# A minibinder for a STAS/SEC14 domain-containing protein

The target is a STAS/SEC14 domain-containing protein from Alphaproteobacteria.

Target sequence: MMPLKFTIDHEKRFVHATAEDRVVLKDVEDYFDALMVQDAMPYPKLIDATYARFEASDDDIMALGARVSAYAAVDPRGPICLVAVTNHAIDTLRRFANLGGASRAAKIVNTVEEGRRWLAEQMK

Starting binder: MTEEEVAELIKELTALKNKTKSRKKKRKIARLIVNLTRIFSGSSDNPSGMSAEEYREKIEELKK

Here is the predicted structure of the unmutated complex.
């Protein structure tokens, strides 16, 4: 089972990821590695984390930040929108959204439709 | 490979990726960068098994 599934659409230049159940550091690292290998770091990304539980220590977040910063120096990141509904999830996702510094637009929303609308506005 | 060798290889590959127009070559370069980054972060011992010299040979091939 892959708790973080994602599709990279090269025609639309869009990444859609769904996080479900227990998501750990390795799942997120594999996701960013795939973005790098597929040349999709600059794509707008919608991450649906509605049903996800992120299990990341402070050390895990720092390690991920270092990897993201290295990748962003190679390919600048496009906008990202994350879907979450609980305060705990939102707090955790804010830490993920801040990885690698403030180099692109980021937002947390409560529904996938809200996220799609926001991302469409960023691409104008 | 040492951390210094890995860092230097990543720097060279990044520069090459920026000069390369071919999307196919860009993806090959990106895979090399990811493999080196995994060594640097301790995520993998050396996923490709390649030495620093073998990476430099790949760089020269990709310049063609």
């Amino acid at each position: 089972m892959m708790p973080l599934k994602f599709t990279i659409d090269h025609e639309k230049r869009f990444v859609h990821a769904t996080a479900e159940d227990r998501v750990v550091l390795k799942d997120v690292e594999d996701y960013f590695d795939a973005l790098m290998v597929q040349d999709a770091m600059p794509y707008p990304k919608l991450i649906d984390a509605t049903y996800a539980r992120f299990e990341a220590s402070d050390d895990d977040i720092m390690a991920l930040g270092a990897r993201v910063s290295a990748y962003a120096a190679v390919d600048p990141r496009g906008p990202i929108c994350l879907v979450a509904v609980t305060n705990h999830a939102i707090d955790t996702l804010r830490r993920f959204a801040n990885l690698g510094g403030a180099s692109r637009a980021a937002k947390i929303v409560n529904t996938v439709e809200e996220g799609r609308r926001w991302l469409a506005e960023q691409m104008k | 490979m040492t951390e210094e060798e890995v860092a230097e290889l990543i720097k060279e590959l990044t520069a090459l990726k920026n000069k390369t127009k071919s999307r196919k070559k860009k993806r090959k370069i990106a895979r090399l960068i990811v493999n080196l980054t995994r060594i640097f972060s301790g995520s993998s011992d050396n996923p490709s098994g390649m030495s620093a010299e073998e990476y430099r040979e790949k760089i020269e091939e990709l310049k063609k």

All structures and binding effects described here come from computation rather than measurement.

## The middle of binder helix 2

The starting binder is the first template, meaning the best design so far. Its Arg38 forms salt bridges with target Asp30 and Asp33, but also lies near the target's positive Arg67. Would R38E tighten or loosen the modelled grip?

Prediction: Loosen it greatly. The variant has no reliable bound pose. Glutamate might suit Arg67, but repulsion from the aspartates probably outweighs that.

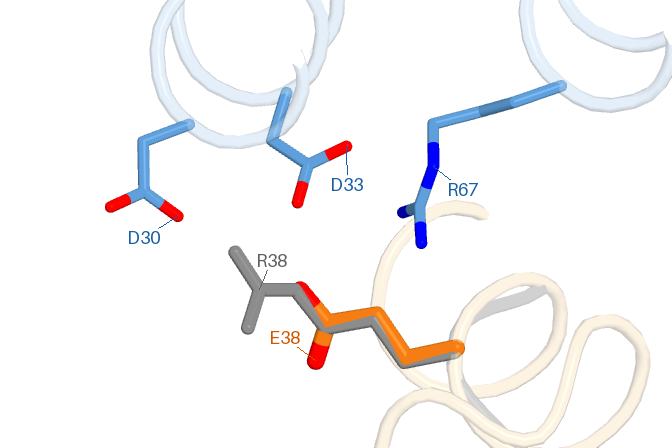
R38E overlaid on the template's pose, with the old side chain gray, the new one orange, and target Asp30, Asp33 and Arg67 blue. Only one of the repeated predictions is pictured each time, with dashes for its possible hydrogen bonds; only those that persist from model to model count as bonds in the text.

Binder Ala30 rests against target Val37. Does the A30G variant lose or gain predicted affinity?

Prediction: It gains a great deal, and A30G enters the template. Gly30 only grazes target Met36 and Val37. Contacts alone do not explain the gain, though space here may be too tight even for a methyl group.

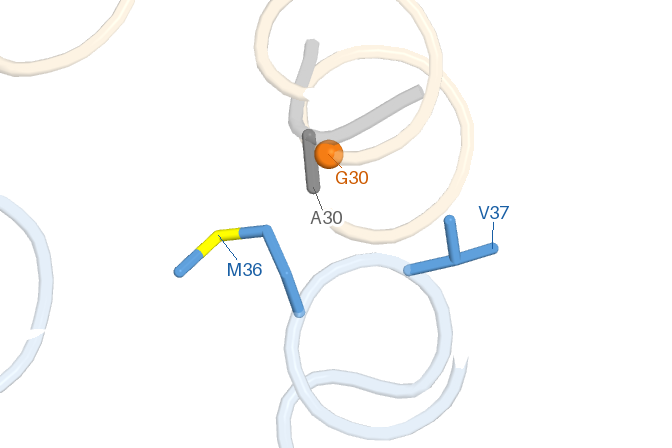
A30G beside target Met36 and Val37.

Binder Leu32 has no lasting target contact, while Thr37 lies against target Tyr71. Will L32K/T37F let the binder engage more strongly?

Prediction: No, less strongly. Phe37 reaches target Ala70 as well as Tyr71, but binder Val34 loses touch with Tyr71. The ring may displace its neighbour, although L32K could also contribute.

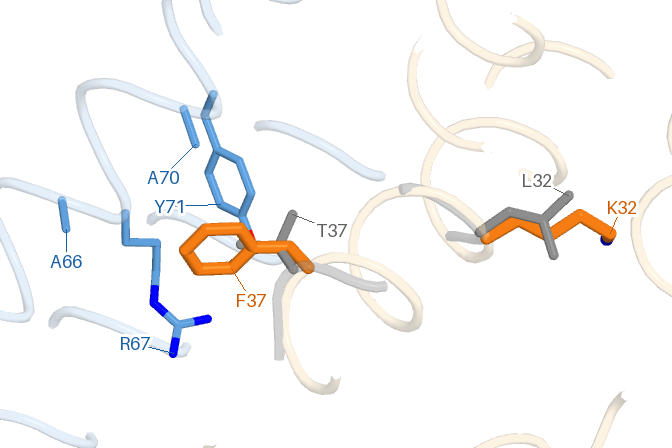
L32K/T37F with target Ala66, Arg67, Ala70 and Tyr71.

Binder Arg27 touches target Val37, and binder Arg38 pairs with target Asp30 and Asp33. Would R27K/R38V tighten or loosen the grip?

Prediction: Loosen it sharply, leaving no dependable pose. Valine's inability to form salt bridges is a plausible cause, but this variant does not separate the edits.

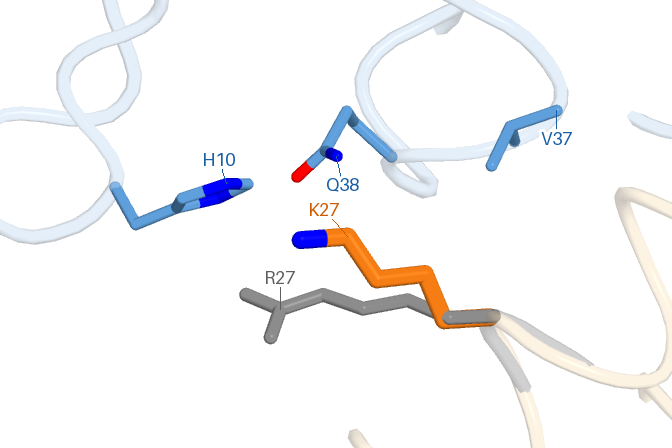
R27K overlaid on the template's pose, near target His10, Val37 and Gln38.

## Binder helix 1 and its partners

Binder Lys17 forms salt bridges with target Asp39 and Asp75, while Thr37 on helix 2 meets target Tyr71. Does K17L/T37A lose or gain affinity relative to the template?

Prediction: It loses heavily, and the binder cannot be placed with confidence. Leucine removes a charge and alanine offers less packing surface; either could be responsible.

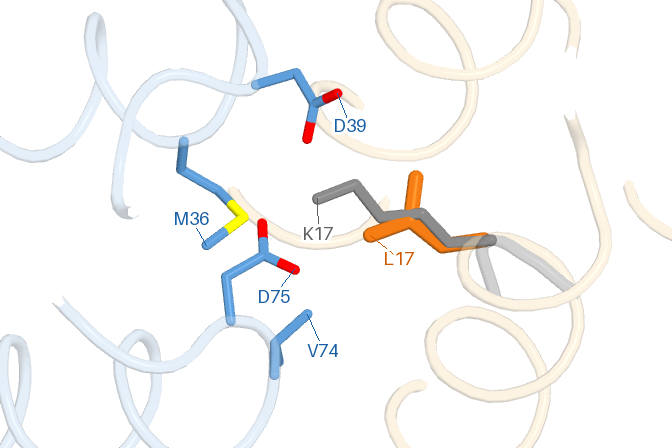
K17L overlaid on the template's pose, near target Met36, Asp39, Val74 and Asp75.

K17Y replaces only that lysine, the partner of target Asp39 and Asp75. Will it let the binder engage more strongly?

Prediction: No, far less strongly. No clear binding arrangement emerges. A bulky, neutral ring is probably a poor substitute for a positive charge between carboxylates.

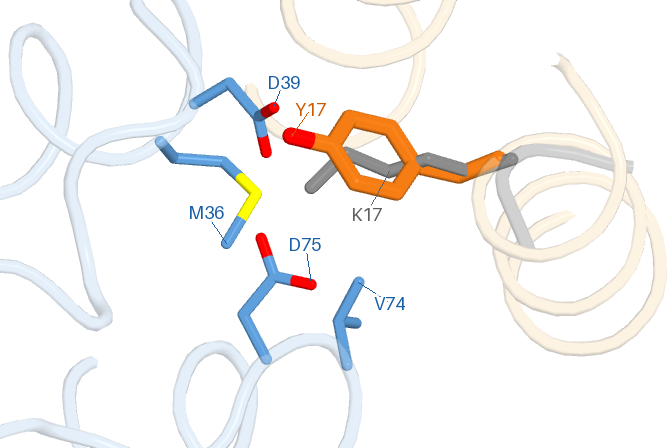
K17Y overlaid on the template's pose, near target Met36, Asp39, Val74 and Asp75.

Binder Thr14 sits against target Val74. Would T14E tighten or loosen the grip?

Prediction: Loosen it. Glu14 still touches Val74, and binder Ile33 picks up target Tyr71, so the contacts offer no clear explanation. Holding a charge beside a nonpolar side chain may be costly.

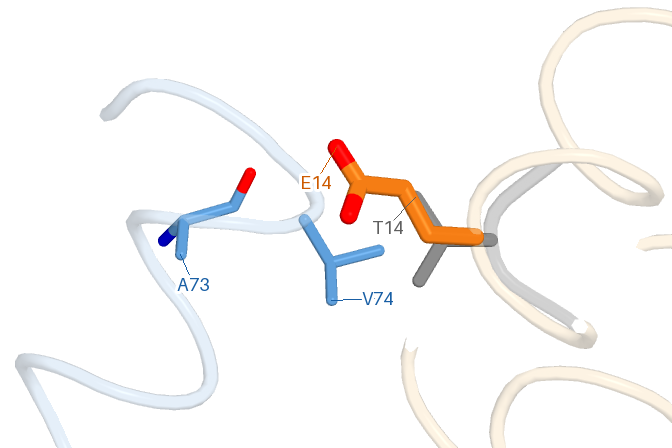
T14E beside target Ala73 and Val74.

## Along the face of binder helix 2

Binder Arg27 leans on target Val37, while binder Ser41 just brushes target Arg67. Does R27K/S41I lose or gain affinity?

Prediction: It gains affinity, and both edits join A30G in the template. Lys27 touches target Val37 and Gln38, and Ile41 settles against target Ala66 and Arg67, although binder Val34 lets go of target Met36. Added nonpolar packing may help, but this variant cannot assign the credit.

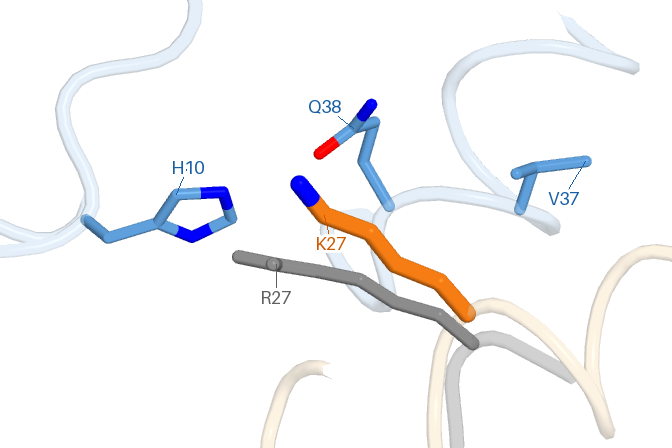
R27K with target His10, Val37 and Gln38.

Binder Ile41 now covers target Ala66 and Arg67. Will I41G let the binder engage more strongly?

Prediction: No, much less strongly. Gly41 makes no lasting contact. Binder Val34 regains target Met36, while binder Lys26 stops packing against target Asp39. Isoleucine's packing appears valuable, and glycine may also weaken the helix here.

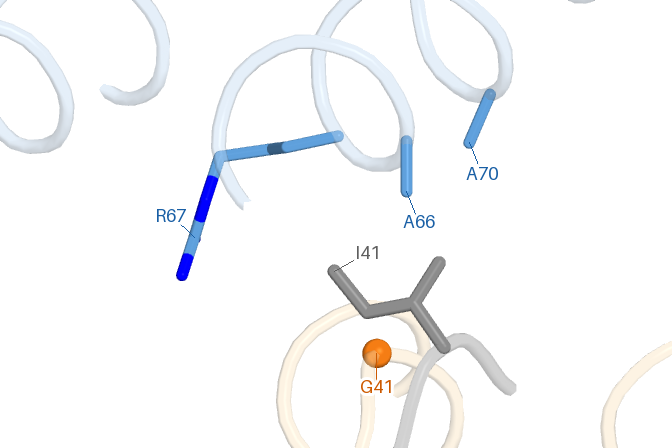
I41G with target Ala66, Arg67 and Ala70.

Binder Ile33 nestles against target Met36 and Val74. Would I33W tighten or loosen the grip?

Prediction: Loosen it greatly, with no trustworthy pose remaining. Tryptophan is also hydrophobic, but its broad ring is probably too large for this space.

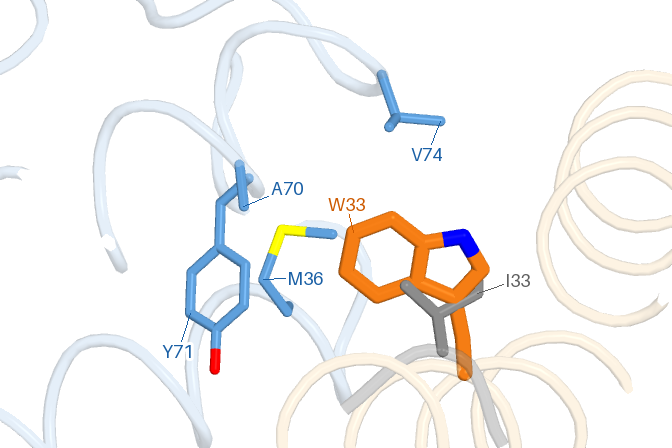
I33W with target Met36, Ala70, Tyr71 and Val74.

Binder Lys27 touches target Val37 and Gln38, and binder Arg31 also meets Val37. Does K27R/R31K lose or gain affinity?

Prediction: Neither, to any clear degree, so the template stays. Both new residues lie against Val37. Lysine and arginine each have a long hydrocarbon stem, which probably serves similarly here. This also hints that S41I drove the earlier predicted gain.

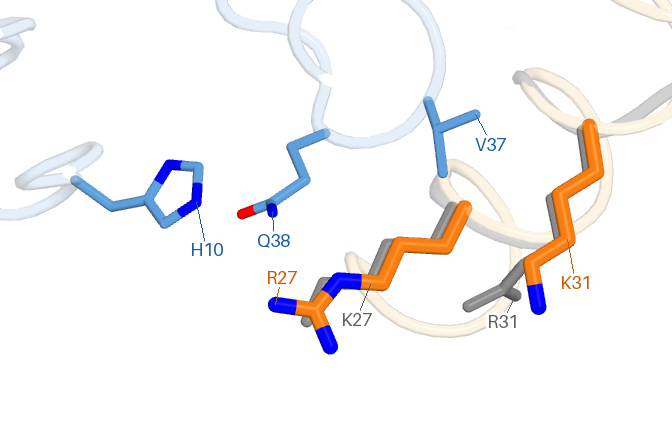
K27R/R31K with target His10, Val37 and Gln38.

## Around target His10 and Asp39

Binder Arg23, on helix 2, packs against and hydrogen-bonds to target His10, while binder Gly30 skims target Met36 and Val37. Will R23W/G30K let the binder engage more strongly?

Prediction: No, far less strongly. Trp23 touches target His10, Gln38 and Asp39, and Lys30 meets target Met36 and forms salt bridges with Asp39 and Asp75. New hydrogen bonds link binder Lys17 to the backbone of target Val74, and binder Ser43 to target Arg67.

However, Asp39 loses its salt bridge with Lys17 and its packing with binder Lys26. Lys30 may compete with these lysines, or losing Arg23 may hurt. Added contacts need not improve a design.

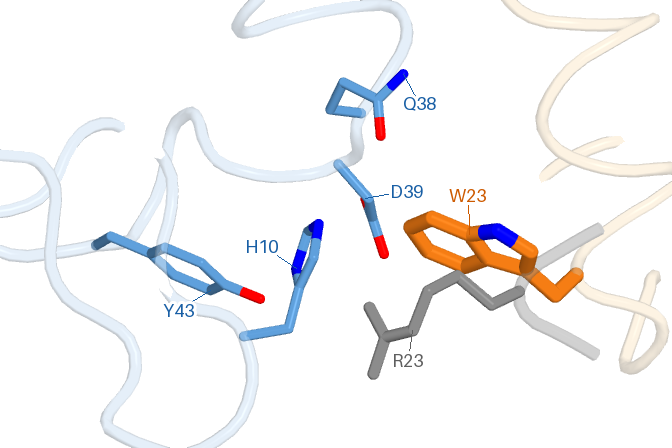
R23W with target His10, Gln38, Asp39 and Tyr43.

Binder Lys26, on helix 2, lies against target Asp39 and forms a salt bridge with it. Would K26Y tighten or loosen the grip?

Prediction: Loosen it severely. The binder's placement becomes uncertain, probably because tyrosine cannot replace the charge pairing.

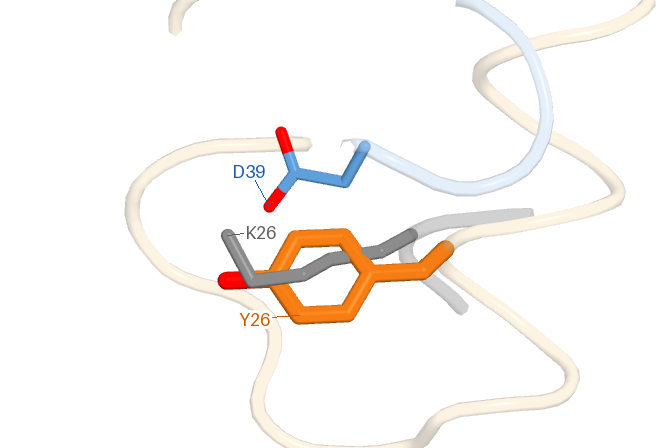
K26Y beside target Asp39.

## Across both binder helices

Binder Gly30 lightly touches target Met36 and Val37, while binder Arg38 pairs with target Asp33 near target Arg67. Does G30V/R38S lose or gain affinity?

Prediction: It loses a great deal, and no convincing pose results. Crowding by valine, the missing salt bridge, or both could explain this.

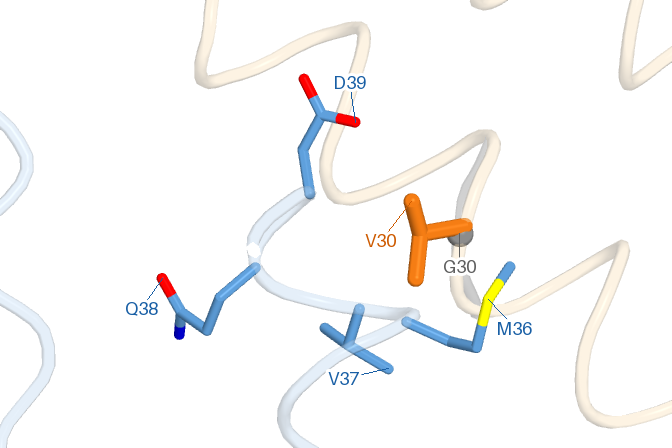
G30V overlaid on the template's pose, near target Met36, Val37, Gln38 and Asp39.

Binder Lys17 bridges target Asp39 and Asp75, and binder Ile41 rests on target Ala66 and Arg67. Will K17Y/I41T let the binder engage more strongly?

Prediction: No, much less strongly, and without a reliable pose. K17Y alone was very damaging in an earlier template, so this says little about threonine.

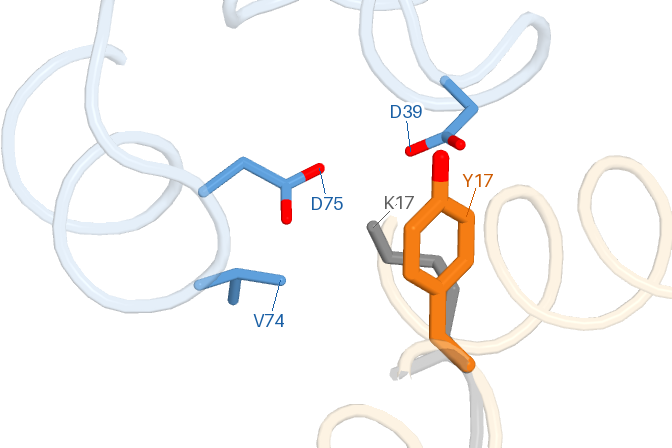
K17Y overlaid on the template's pose, near target Asp39, Val74 and Asp75.

Binder Lys17 pairs with those same aspartates, and binder Arg23 hydrogen-bonds to target His10. Would K17R/R23S tighten or loosen the grip?

Prediction: Loosen it greatly. Arg17 keeps the salt bridges, packs against target Asp39 and hydrogen-bonds to the backbone of target Met36. Ser23 has no steady partner, and binder Lys26 no longer packs against Asp39. The cost may come from releasing His10 or from accommodating the bulkier arginine.

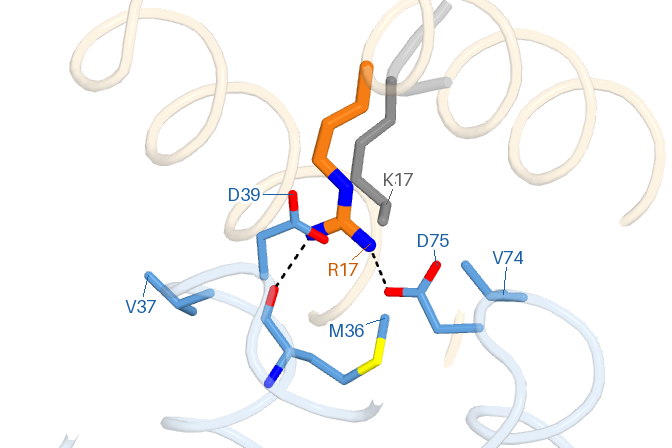
K17R with target Met36, Val37, Asp39, Val74 and Asp75.

Binder Ile33 contacts target Met36 and Val74, and binder Arg38 pairs with target Asp33. Does I33W/R38W lose or gain affinity?

Prediction: It loses heavily, with no well-defined complex. I33W already fares badly alone, and removing the salt bridge may add to the harm.

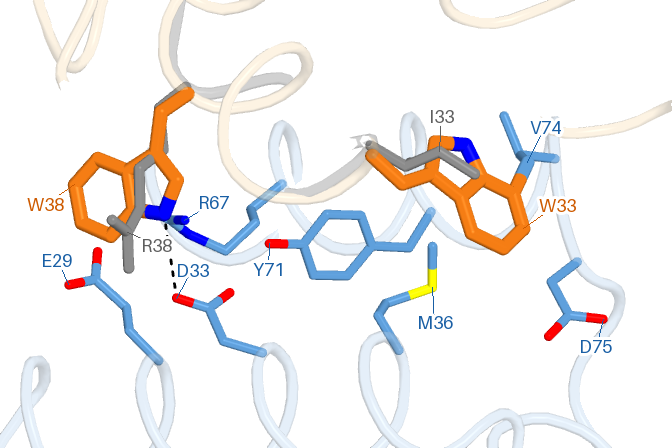
I33W/R38W with target residues including Asp33, Met36, Arg67, Tyr71 and Val74.

Binder Lys17 holds target Asp39 and Asp75, and binder Arg23 holds target His10. Will K17R/R23H let the binder engage more strongly?

Prediction: No, far less strongly. Arg17 makes the same contacts as in K17R/R23S, while His23 touches His10 without the hydrogen bond. Both variants introduce Arg17 and remove Arg23, so either change could be the cause.

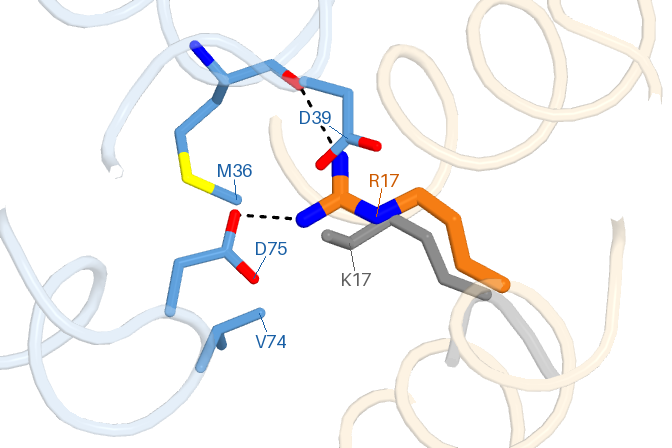
K17R with target Met36, Asp39, Val74 and Asp75.

## The whole interface

The best design of the series carries R27K/A30G/S41I. It is predicted to bind far better than the starting binder, with a confidently modelled interface.

Final binder: MTEEEVAELIKELTALKNKTKSRKKKKKIGRLIVNLTRIFIGSSDNPSGMSAEEYREKIEELKK

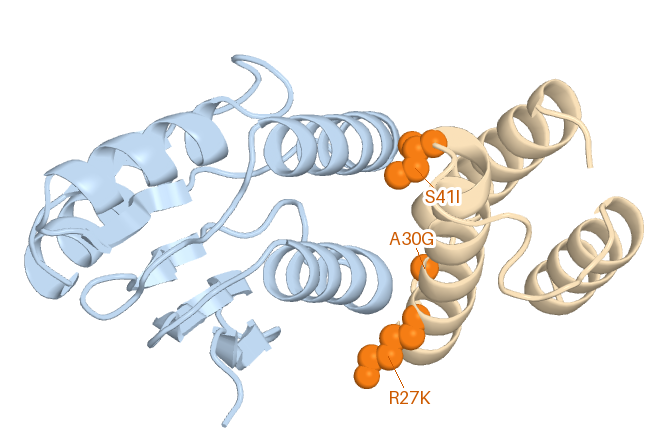
The final complex, with the target pale blue, the binder pale orange and the R27K/A30G/S41I edits as orange spheres.

The predictions favor positive binder side chains facing the target's aspartates: Lys17 at Asp39 and Asp75, Lys26 at Asp39, and Arg38 at Asp33. Keeping binder Arg23 against target His10 also looks sensible, though it is never edited alone. At binder positions 27 and 31, swapping lysine and arginine makes little difference.

Elsewhere, they favor matching size to space: glycine at binder position 30, a medium nonpolar side chain such as isoleucine at 33 against target Met36 and Val74, and isoleucine at 41 against target Ala66 and Arg67. Binder Thr14 adds packing on target Val74, as do binder Val34 and Thr37 on target Tyr71.

The predictions argue against tyrosine at binder positions 17 or 26, glutamate at 14 or 38, tryptophan at 33, glycine at 41 and any added bulk at 30. Phenylalanine at 37 and arginine at 17 are also suspect, though only from paired edits.